# Nanobody substitutions against a Burkholderia DUF6566 protein

The target is a DUF6566 domain-containing protein from Burkholderia.

Target sequence: MHERIECHFDEFDGCEIIVESVQPAPGSTWMANVRVRKDGVESPRRYDFDTEYETSEEAKRAGFEIGRAIVRDINR

Starting nanobody, numbered sequentially along the chain: QLQLVESGGGLVQAGGSMRLSCAASGSISFYVMGWHRQAPGKQRELVAAILLSATLHDDSVKGRFTISRDNTKNTVYLQMNSLKVEDTAVYYCAREPVFPGSKTYWGQGTQVTVSS

The predicted pose of the binder on its target:
Amino acid sequence: MHERIECHFDEFDGCEIIVESVQPAPGSTWMANVRVRKDGVESPRRYDFDTEYETSEEAKRAGFEIGRAIVRDINR
Amino acid sequence: QLQLVESGGGLVQAGGSMRLSCAASGSISFYVMGWHRQAPGKQRELVAAILLSATLHDDSVKGRFTISRDNTKNTVYLQMNSLKVEDTAVYYCAREPVFPGSKTYWGQGTQVTVSS
Repeated sequence: MHERIECHFDEFDGCEIIVESVQPAPGSTWMANVRVRKDGVESPRRYDFDTEYETSEEAKRAGFEIGRAIVRDINR
Repeated sequence: QLQLVESGGGLVQAGGSMRLSCAASGSISFYVMGWHRQAPGKQRELVAAILLSATLHDDSVKGRFTISRDNTKNTVYLQMNSLKVEDTAVYYCAREPVFPGSKTYWGQGTQVTVSS
């Protein structure tokens, strides 16, 4: 089984957002793993969302939406 | 302060369906919203959570329950299908903190009773 992982980075409101688009096996749907860092400290991940996406781009886009929501909560 | 009001609970036969609603007094667009349940003598447990389009369902309800939201109505839903007696509980809507130390906002709860 050959997993594909595509890493993406962005900065939003003083935080770094890291999105991994993950295809667990060839031909499978994609998942989005989202991490947020502020001042080099990674925010704990409290929810292990299991939504599946048809494409890597959809997973990436969804992941950054999730990341931005996390940053807004951190900076509130 | 934010108010969450659950509705849609009641008595239903096993194998039946029911949809719970949670109306929020303010915007829920960028918050994690969750459904929790508490059966008699048990701890309150997370059933499902949603952030934007991303969802999570507890393994005990996967394939049977679906969380969704309508941001234009500030409302979160829990569609419950193939109900079992074990699903009997008070169901609570919550706005979940994503970061530790932040506050959880709870609704009053709605009773769901599944009879055989």

All structures and effects on binding here are computed, not measured, and reflect a prediction model's assessment of the interface.

## 1. Ser102Glu

The verdict on Ser102Glu is essentially unchanged predicted binding relative to the starting design, which serves as the reference. Ser102, in the binder's CDR3, has no consistent contact with the target. Glutamate brings a negative charge close to the target's Asp73, while the binder's Tyr31 gains packing against that same aspartate. Any repulsion appears to be mild or offset, and the substitution is not kept.

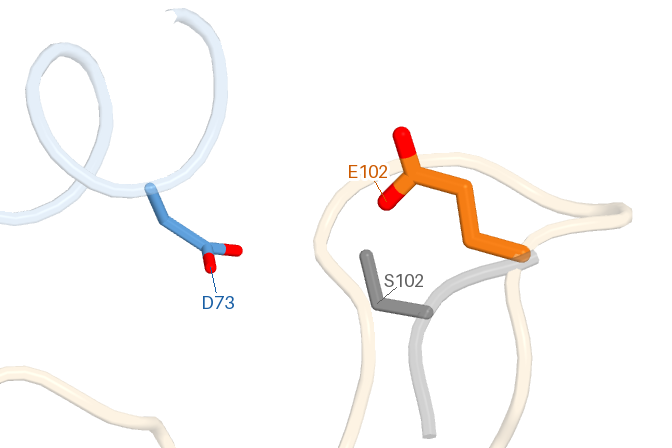
Ser102Glu near the target's Asp73, with the old side chain in gray, the new one in orange and the target in blue. These views use one predicted model apiece and draw its polar contacts as dashes; the description keeps to bonds found in a majority of the models.

## 2. Ala49Lys, Leu56Asn and Pro100Glu

As long as Ala49Lys, Leu56Asn and Pro100Glu are included together, the binder is predicted to underperform the reference. In the reference, CDR2 residues Ala49 and Leu56 rest against the target's Tyr47 and Phe49, respectively, and Pro100 in CDR3 grazes the target's Pro44 and Arg46. The mutant cannot be placed reliably on the target. Charged or polar groups may suit the aromatic patch poorly, but no single substitution can be blamed, and all three are dropped.

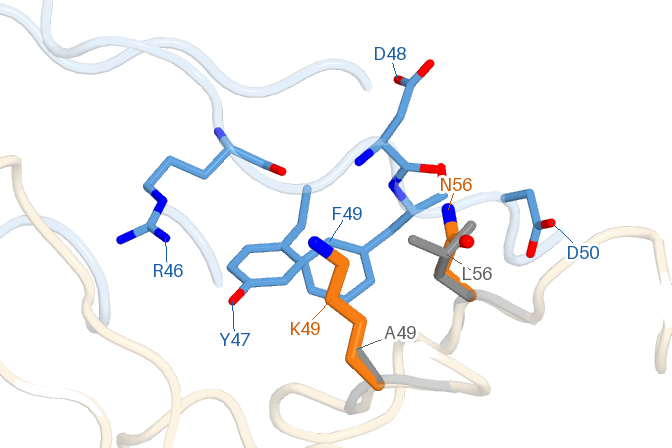
Leu56Asn and Ala49Lys laid onto the reference pose, beside target residues Arg46 through Asp50.

## 3. Pro97Trp

The short version for Pro97Trp: likely no change in predicted binding. Pro97 in CDR3 hydrogen-bonds through its backbone to the target's Arg46. Tryptophan preserves that bond and adds packing against the target's Asp73 and Arg76. A large ring may gain little from lying against charged side chains, and the reference keeps proline.

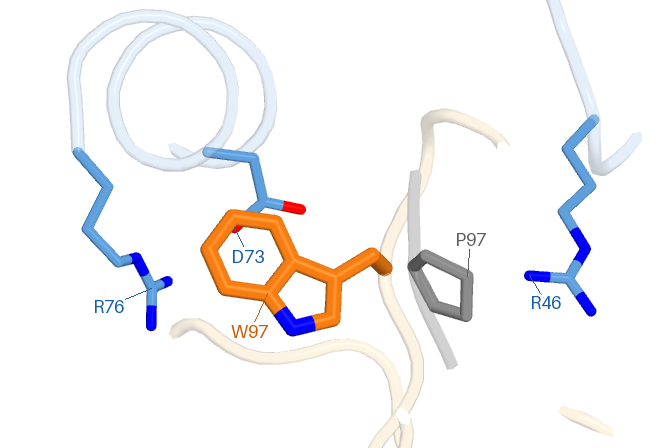
Pro97Trp with the target's Arg46, Asp73 and Arg76.

## 4. Ser53Gly

With Ser53Gly, the modelled complex seems about as tightly bound as the reference. Ser53 in CDR2 only brushes the target's Thr51 and Tyr53, and glycine retains just the faint contact with Thr51. The serine hydroxyl appears to contribute little, and the reference is unchanged.

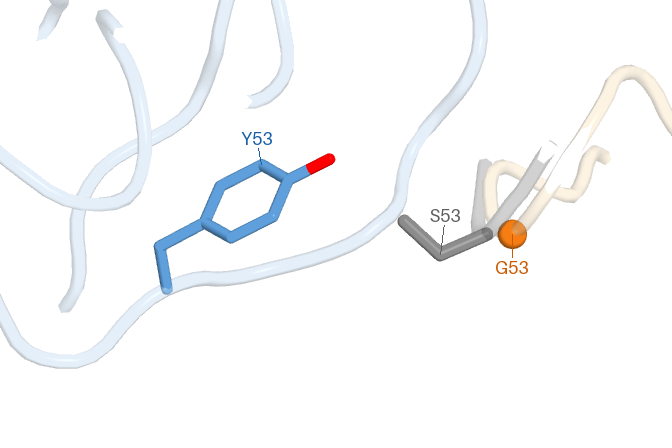
Ser53Gly beside the target's Tyr53.

## 5. Leu51Phe

Leu51Phe probably leaves the binder holding the target less tightly, according to the prediction. Leu51 in CDR2 sits against the target's Phe49 and Ala69, bridging a loop and a helix. With phenylalanine, the binding pose becomes uncertain. Both side chains are hydrophobic, so the likely difficulty is fitting a wider, rigid ring into the space. Leucine stays.

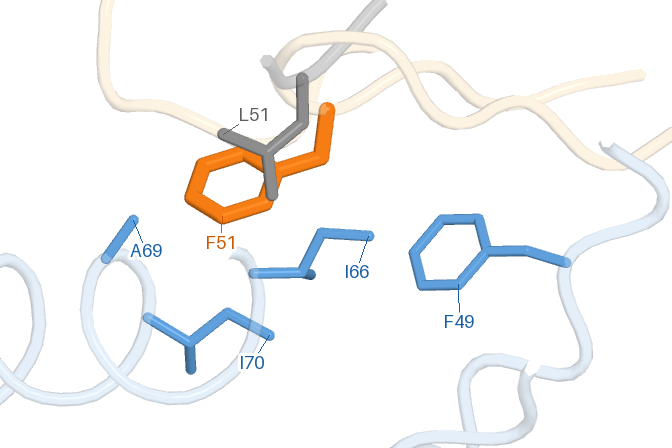
Leu51Phe among the target's Phe49, Ile66, Ala69 and Ile70.

## 6. Ala54Arg

The verdict on Ala54Arg is reduced predicted binding. The methyl group of Ala54 in CDR2 nestles against the target's Phe49 and Ile66, whereas the arginine mutant has no dependable placement. A long, charged side chain plausibly crowds this nonpolar spot and would be costly to shield from water. The reference retains alanine.

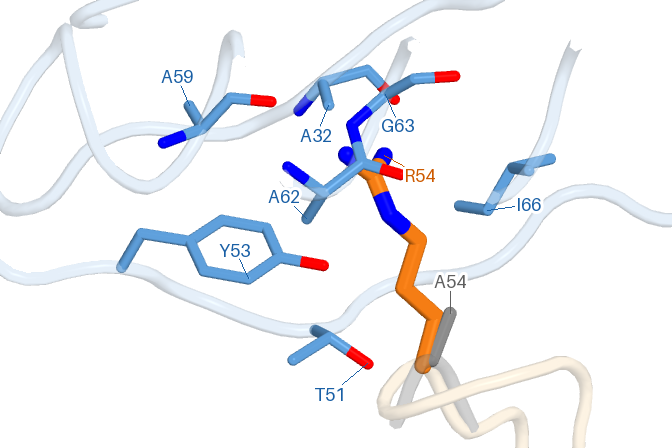
Ala54Arg laid onto the reference pose, with target residues including Thr51, Tyr53, Ala62 and Ile66.

## 7. Phe30Gly

Carrying Phe30Gly, the binder is expected to outbind the reference. Phe30 in CDR1 leans on Ala69 in the target's helix, a residue that glycine scarcely reaches. The contacts do not explain the gain, although removing the ring or freeing the backbone might let neighboring residues settle better. This mutant becomes the reference.

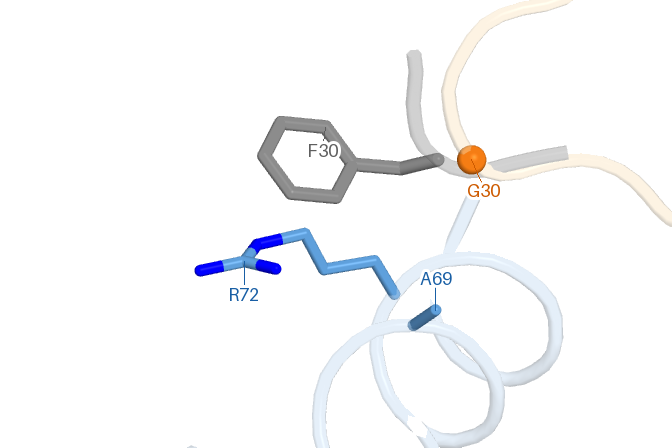
Phe30Gly near the target's Ala69 and Arg72.

## 8. Ala54Arg on the Gly30 background

The short version for Ala54Arg on this background: likely far worse binding, as computed. The binder's Ala54 still meets the target's Phe49 and Ile66 in the reference, and arginine again leaves the pose unresolved. Removing bulk from CDR1 does not appear to ease the restriction at this CDR2 site. Gly30 carries forward without the arginine.

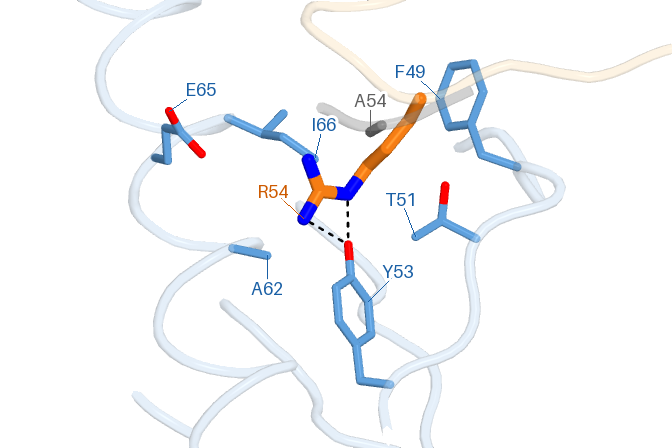
Ala54Arg with target residues including Phe49, Tyr53, Glu65 and Ile66.

## 9. Ala49Gly

With Ala49Gly, the predicted complex seems just about as tightly bound. Removing this CDR2 methyl group ends its contact with the target's Tyr47, while the binder's His57 gains a backbone hydrogen bond to the target's Asp50. The two changes may balance, or both may be minor. Alanine remains in the reference.

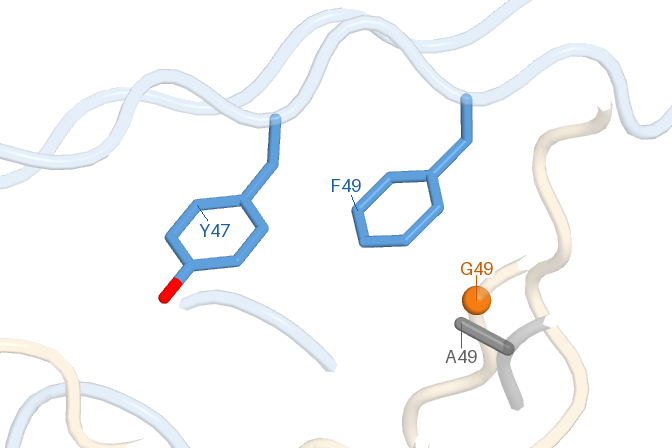
Ala49Gly beside the target's Tyr47 and Phe49.

## 10. Val32Leu

By the prediction, Val32Leu probably leaves the binder gripping the target more tightly. At this CDR1 position, valine and leucine both lie against the target's Tyr47. Leucine reaches one carbon farther, so it may cover the aromatic ring more fully while keeping the contact nonpolar. Leu32 joins Gly30 in the new reference.

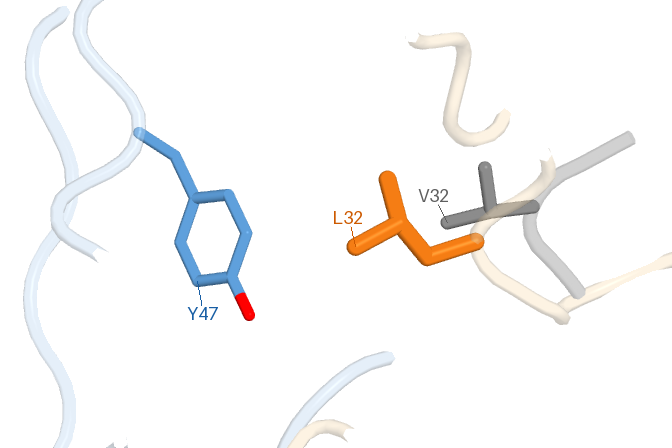
Val32Leu against the target's Tyr47.

## 11. Leu56Lys

The verdict on Leu56Lys is much the same predicted binding. Leu56 in CDR2 now contacts both Tyr47 and Phe49 on the target, and lysine maintains both contacts. Its flexible hydrocarbon stem can presumably stand in for leucine while the charged tip remains in water. The reference keeps leucine.

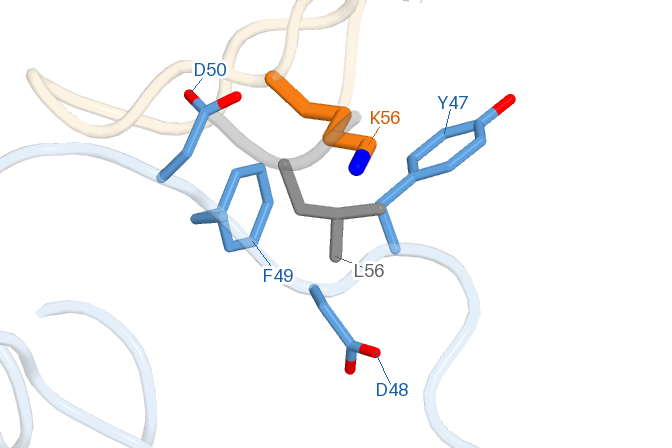
Leu56Lys with the target's Tyr47, Asp48, Phe49 and Asp50.

## 12. Leu56Tyr

As long as Leu56Tyr is included, the binder is expected to fall short of the reference. Where leucine touches the target's Tyr47 and Phe49, tyrosine holds on to Tyr47 alone. Since lysine preserves the Phe49 contact and is tolerated, losing it is a plausible cause, perhaps because a rigid ring adapts less readily than an aliphatic chain. The substitution is set aside.

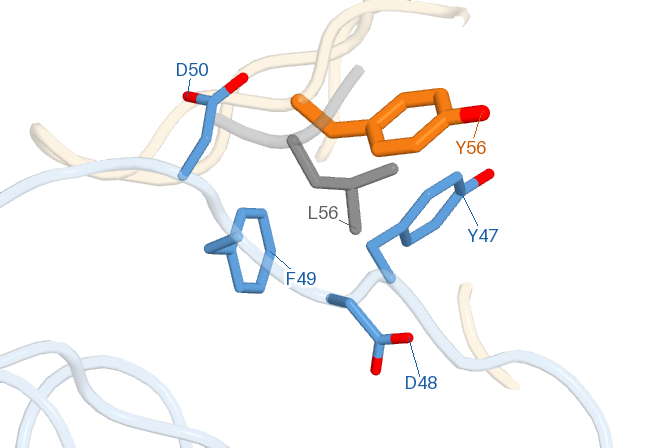
Leu56Tyr with the target's Tyr47, Asp48, Phe49 and Asp50.

## 13. Tyr31Val, Leu56Lys and Ser102Ile

The short version for Tyr31Val, Leu56Lys and Ser102Ile together: far better predicted binding. Tyr31 in CDR1 lies against the target's Asp73 and Arg76 and hydrogen-bonds to the latter, whereas valine only skims Asp73. Lys56 keeps leucine's contact with the target's Phe49 and trades Tyr47 for Asp50. Position 102 in CDR3 makes no lasting target contact as either serine or isoleucine.

Elsewhere in CDR3, Arg95 gains a salt bridge to the target's Asp73, and Pro100 settles against the target's Val41. One reading is that removing the tyrosine ring gives Arg95 access to the aspartate. Leu56Lys alone is neutral, which suggests that at least one of the other substitutions is needed, but neither is tested alone. All three pass into the new reference.

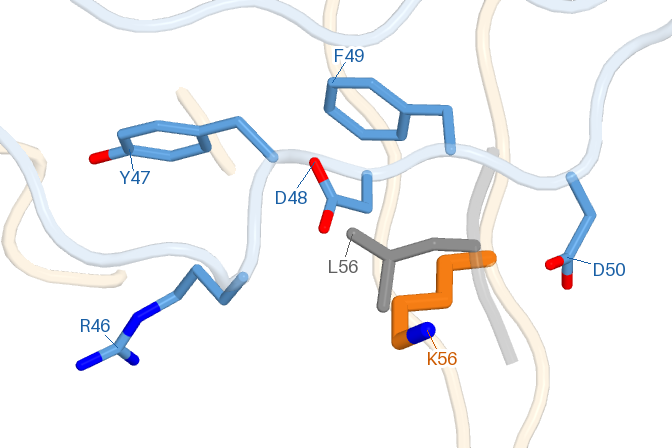
Leu56Lys in the triple mutant, beside target residues Arg46 through Asp50.

## 14. Leu52Tyr

With Leu52Tyr, the modelled complex seems far more loosely bound. Leu52 in CDR2 spans Glu65, Ile66 and Ala69 on the target's helix. Tyrosine keeps Glu65 and hydrogen-bonds to the target's Arg72, but gives up both nonpolar partners.

The change also spreads across the interface. The binder's Leu51 shifts from the target's Ile70 to Ala69. In CDR3, Val98 and Phe99 lose packing against the target's Asp73 and Lys38, respectively, while the target's Arg46 gains a contact with Glu96 and a backbone hydrogen bond with Val98. The larger ring may unseat the binder from the helix, at a cost the new contacts do not repay. Leucine is retained.

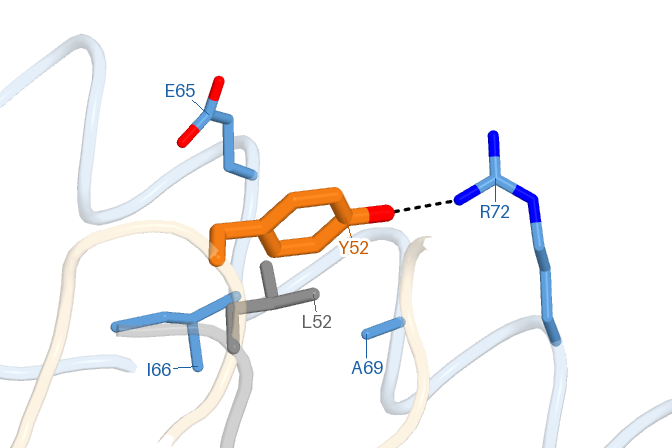
Leu52Tyr with the target's Glu65, Ile66, Ala69 and Arg72.

## 15. Leu52Asn

Leu52Asn probably leaves the binder with a weaker predicted hold on the target. Asparagine touches and hydrogen-bonds to the target's Glu65 but loses leucine's contacts with Ile66 and Ala69. The binder's Val98 also loses its packing against the target's Asp73. A compact amide and a bulky ring thus forfeit the same contacts, suggesting that nonpolar fit matters more here than an added hydrogen bond. The reference stands.

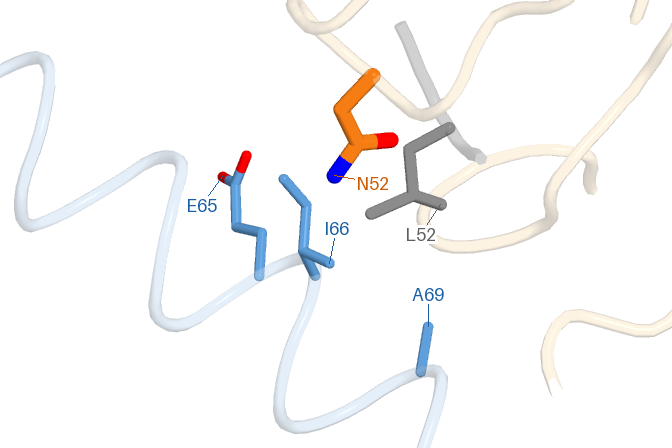
Leu52Asn with the target's Glu65, Ile66 and Ala69.

## 16. Leu51Phe, Ala54Tyr and Val98Asp

The verdict on Leu51Phe, Ala54Tyr and Val98Asp together is greatly reduced predicted binding. In the reference binder, Leu51 meets the target's Phe49 and Ile70, Ala54 meets Phe49 and Ile66, and Val98 in CDR3 meets Ile70 and Asp73. The mutant yields no trustworthy pose. The rings may overfill the CDR2 contact, and aspartate would bring a negative charge beside an isoleucine and another aspartate. Only Leu51Phe has been tried alone, unfavorably and on the starting design, so the loss cannot be apportioned. None is kept.

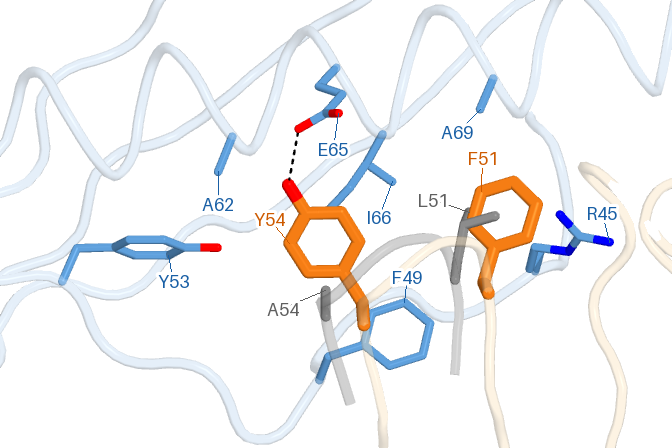
Ala54Tyr and Leu51Phe with target residues including Phe49, Tyr53, Ile66 and Ala69.

## The best design and what the target favors

Mutant 13 is the best of the series, carrying Phe30Gly, Tyr31Val, Val32Leu, Leu56Lys and Ser102Ile. It is predicted to bind far better than the starting design, and its interface is modelled with confidence.

Final sequence: QLQLVESGGGLVQAGGSMRLSCAASGSISGVLMGWHRQAPGKQRELVAAILLSATKHDDSVKGRFTISRDNTKNTVYLQMNSLKVEDTAVYYCAREPVFPGIKTYWGQGTQVTVSS

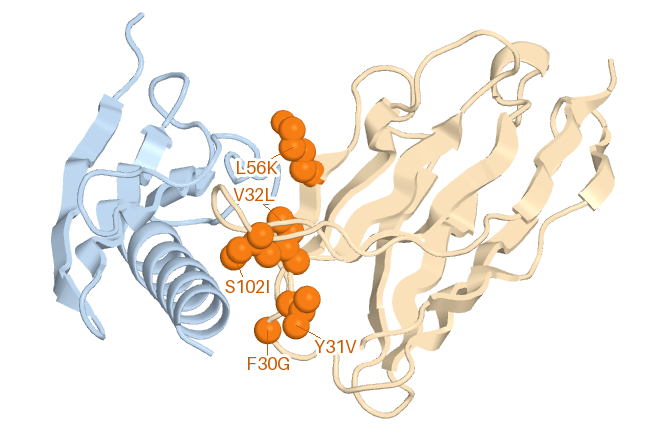
The whole final complex, with the target in pale blue, the binder in pale orange and the side chains that differ from the start as orange spheres.

The predictions favor closely fitting aliphatic side chains over the target's Tyr47 and Phe49 and the adjoining helix face of Ile66, Ala69 and Ile70. On the binder, that means leucine at 32 to cover the aromatic pair, leucine at 51 to bridge loop and helix, leucine at 52 along the helix, and a small alanine at 54. Position 56 accepts leucine or lysine, both of which reach the target's Phe49.

Polar contacts border this core in the model. The binder's Thr55 and His57 make backbone hydrogen bonds to the target's Asp50, and its Lys62, Arg95 and Glu96 form salt bridges with the target's Asp50, Asp73 and Arg46, respectively. In CDR3, Val98, Phe99 and Pro100 add nonpolar cover over the target's Ile70, Ile74 and Val41. None of these binder positions is varied alone, so the case for preserving them rests mainly on their modelled contacts.

The predictions also favor glycine over phenylalanine at binder position 30, and Val31, Lys56 and Ile102 as a set. They disfavor the aromatic replacements tried at 51, 52 and 56, a long charged side chain at 54, and exchanging nonpolar packing at 52 for a hydrogen bond.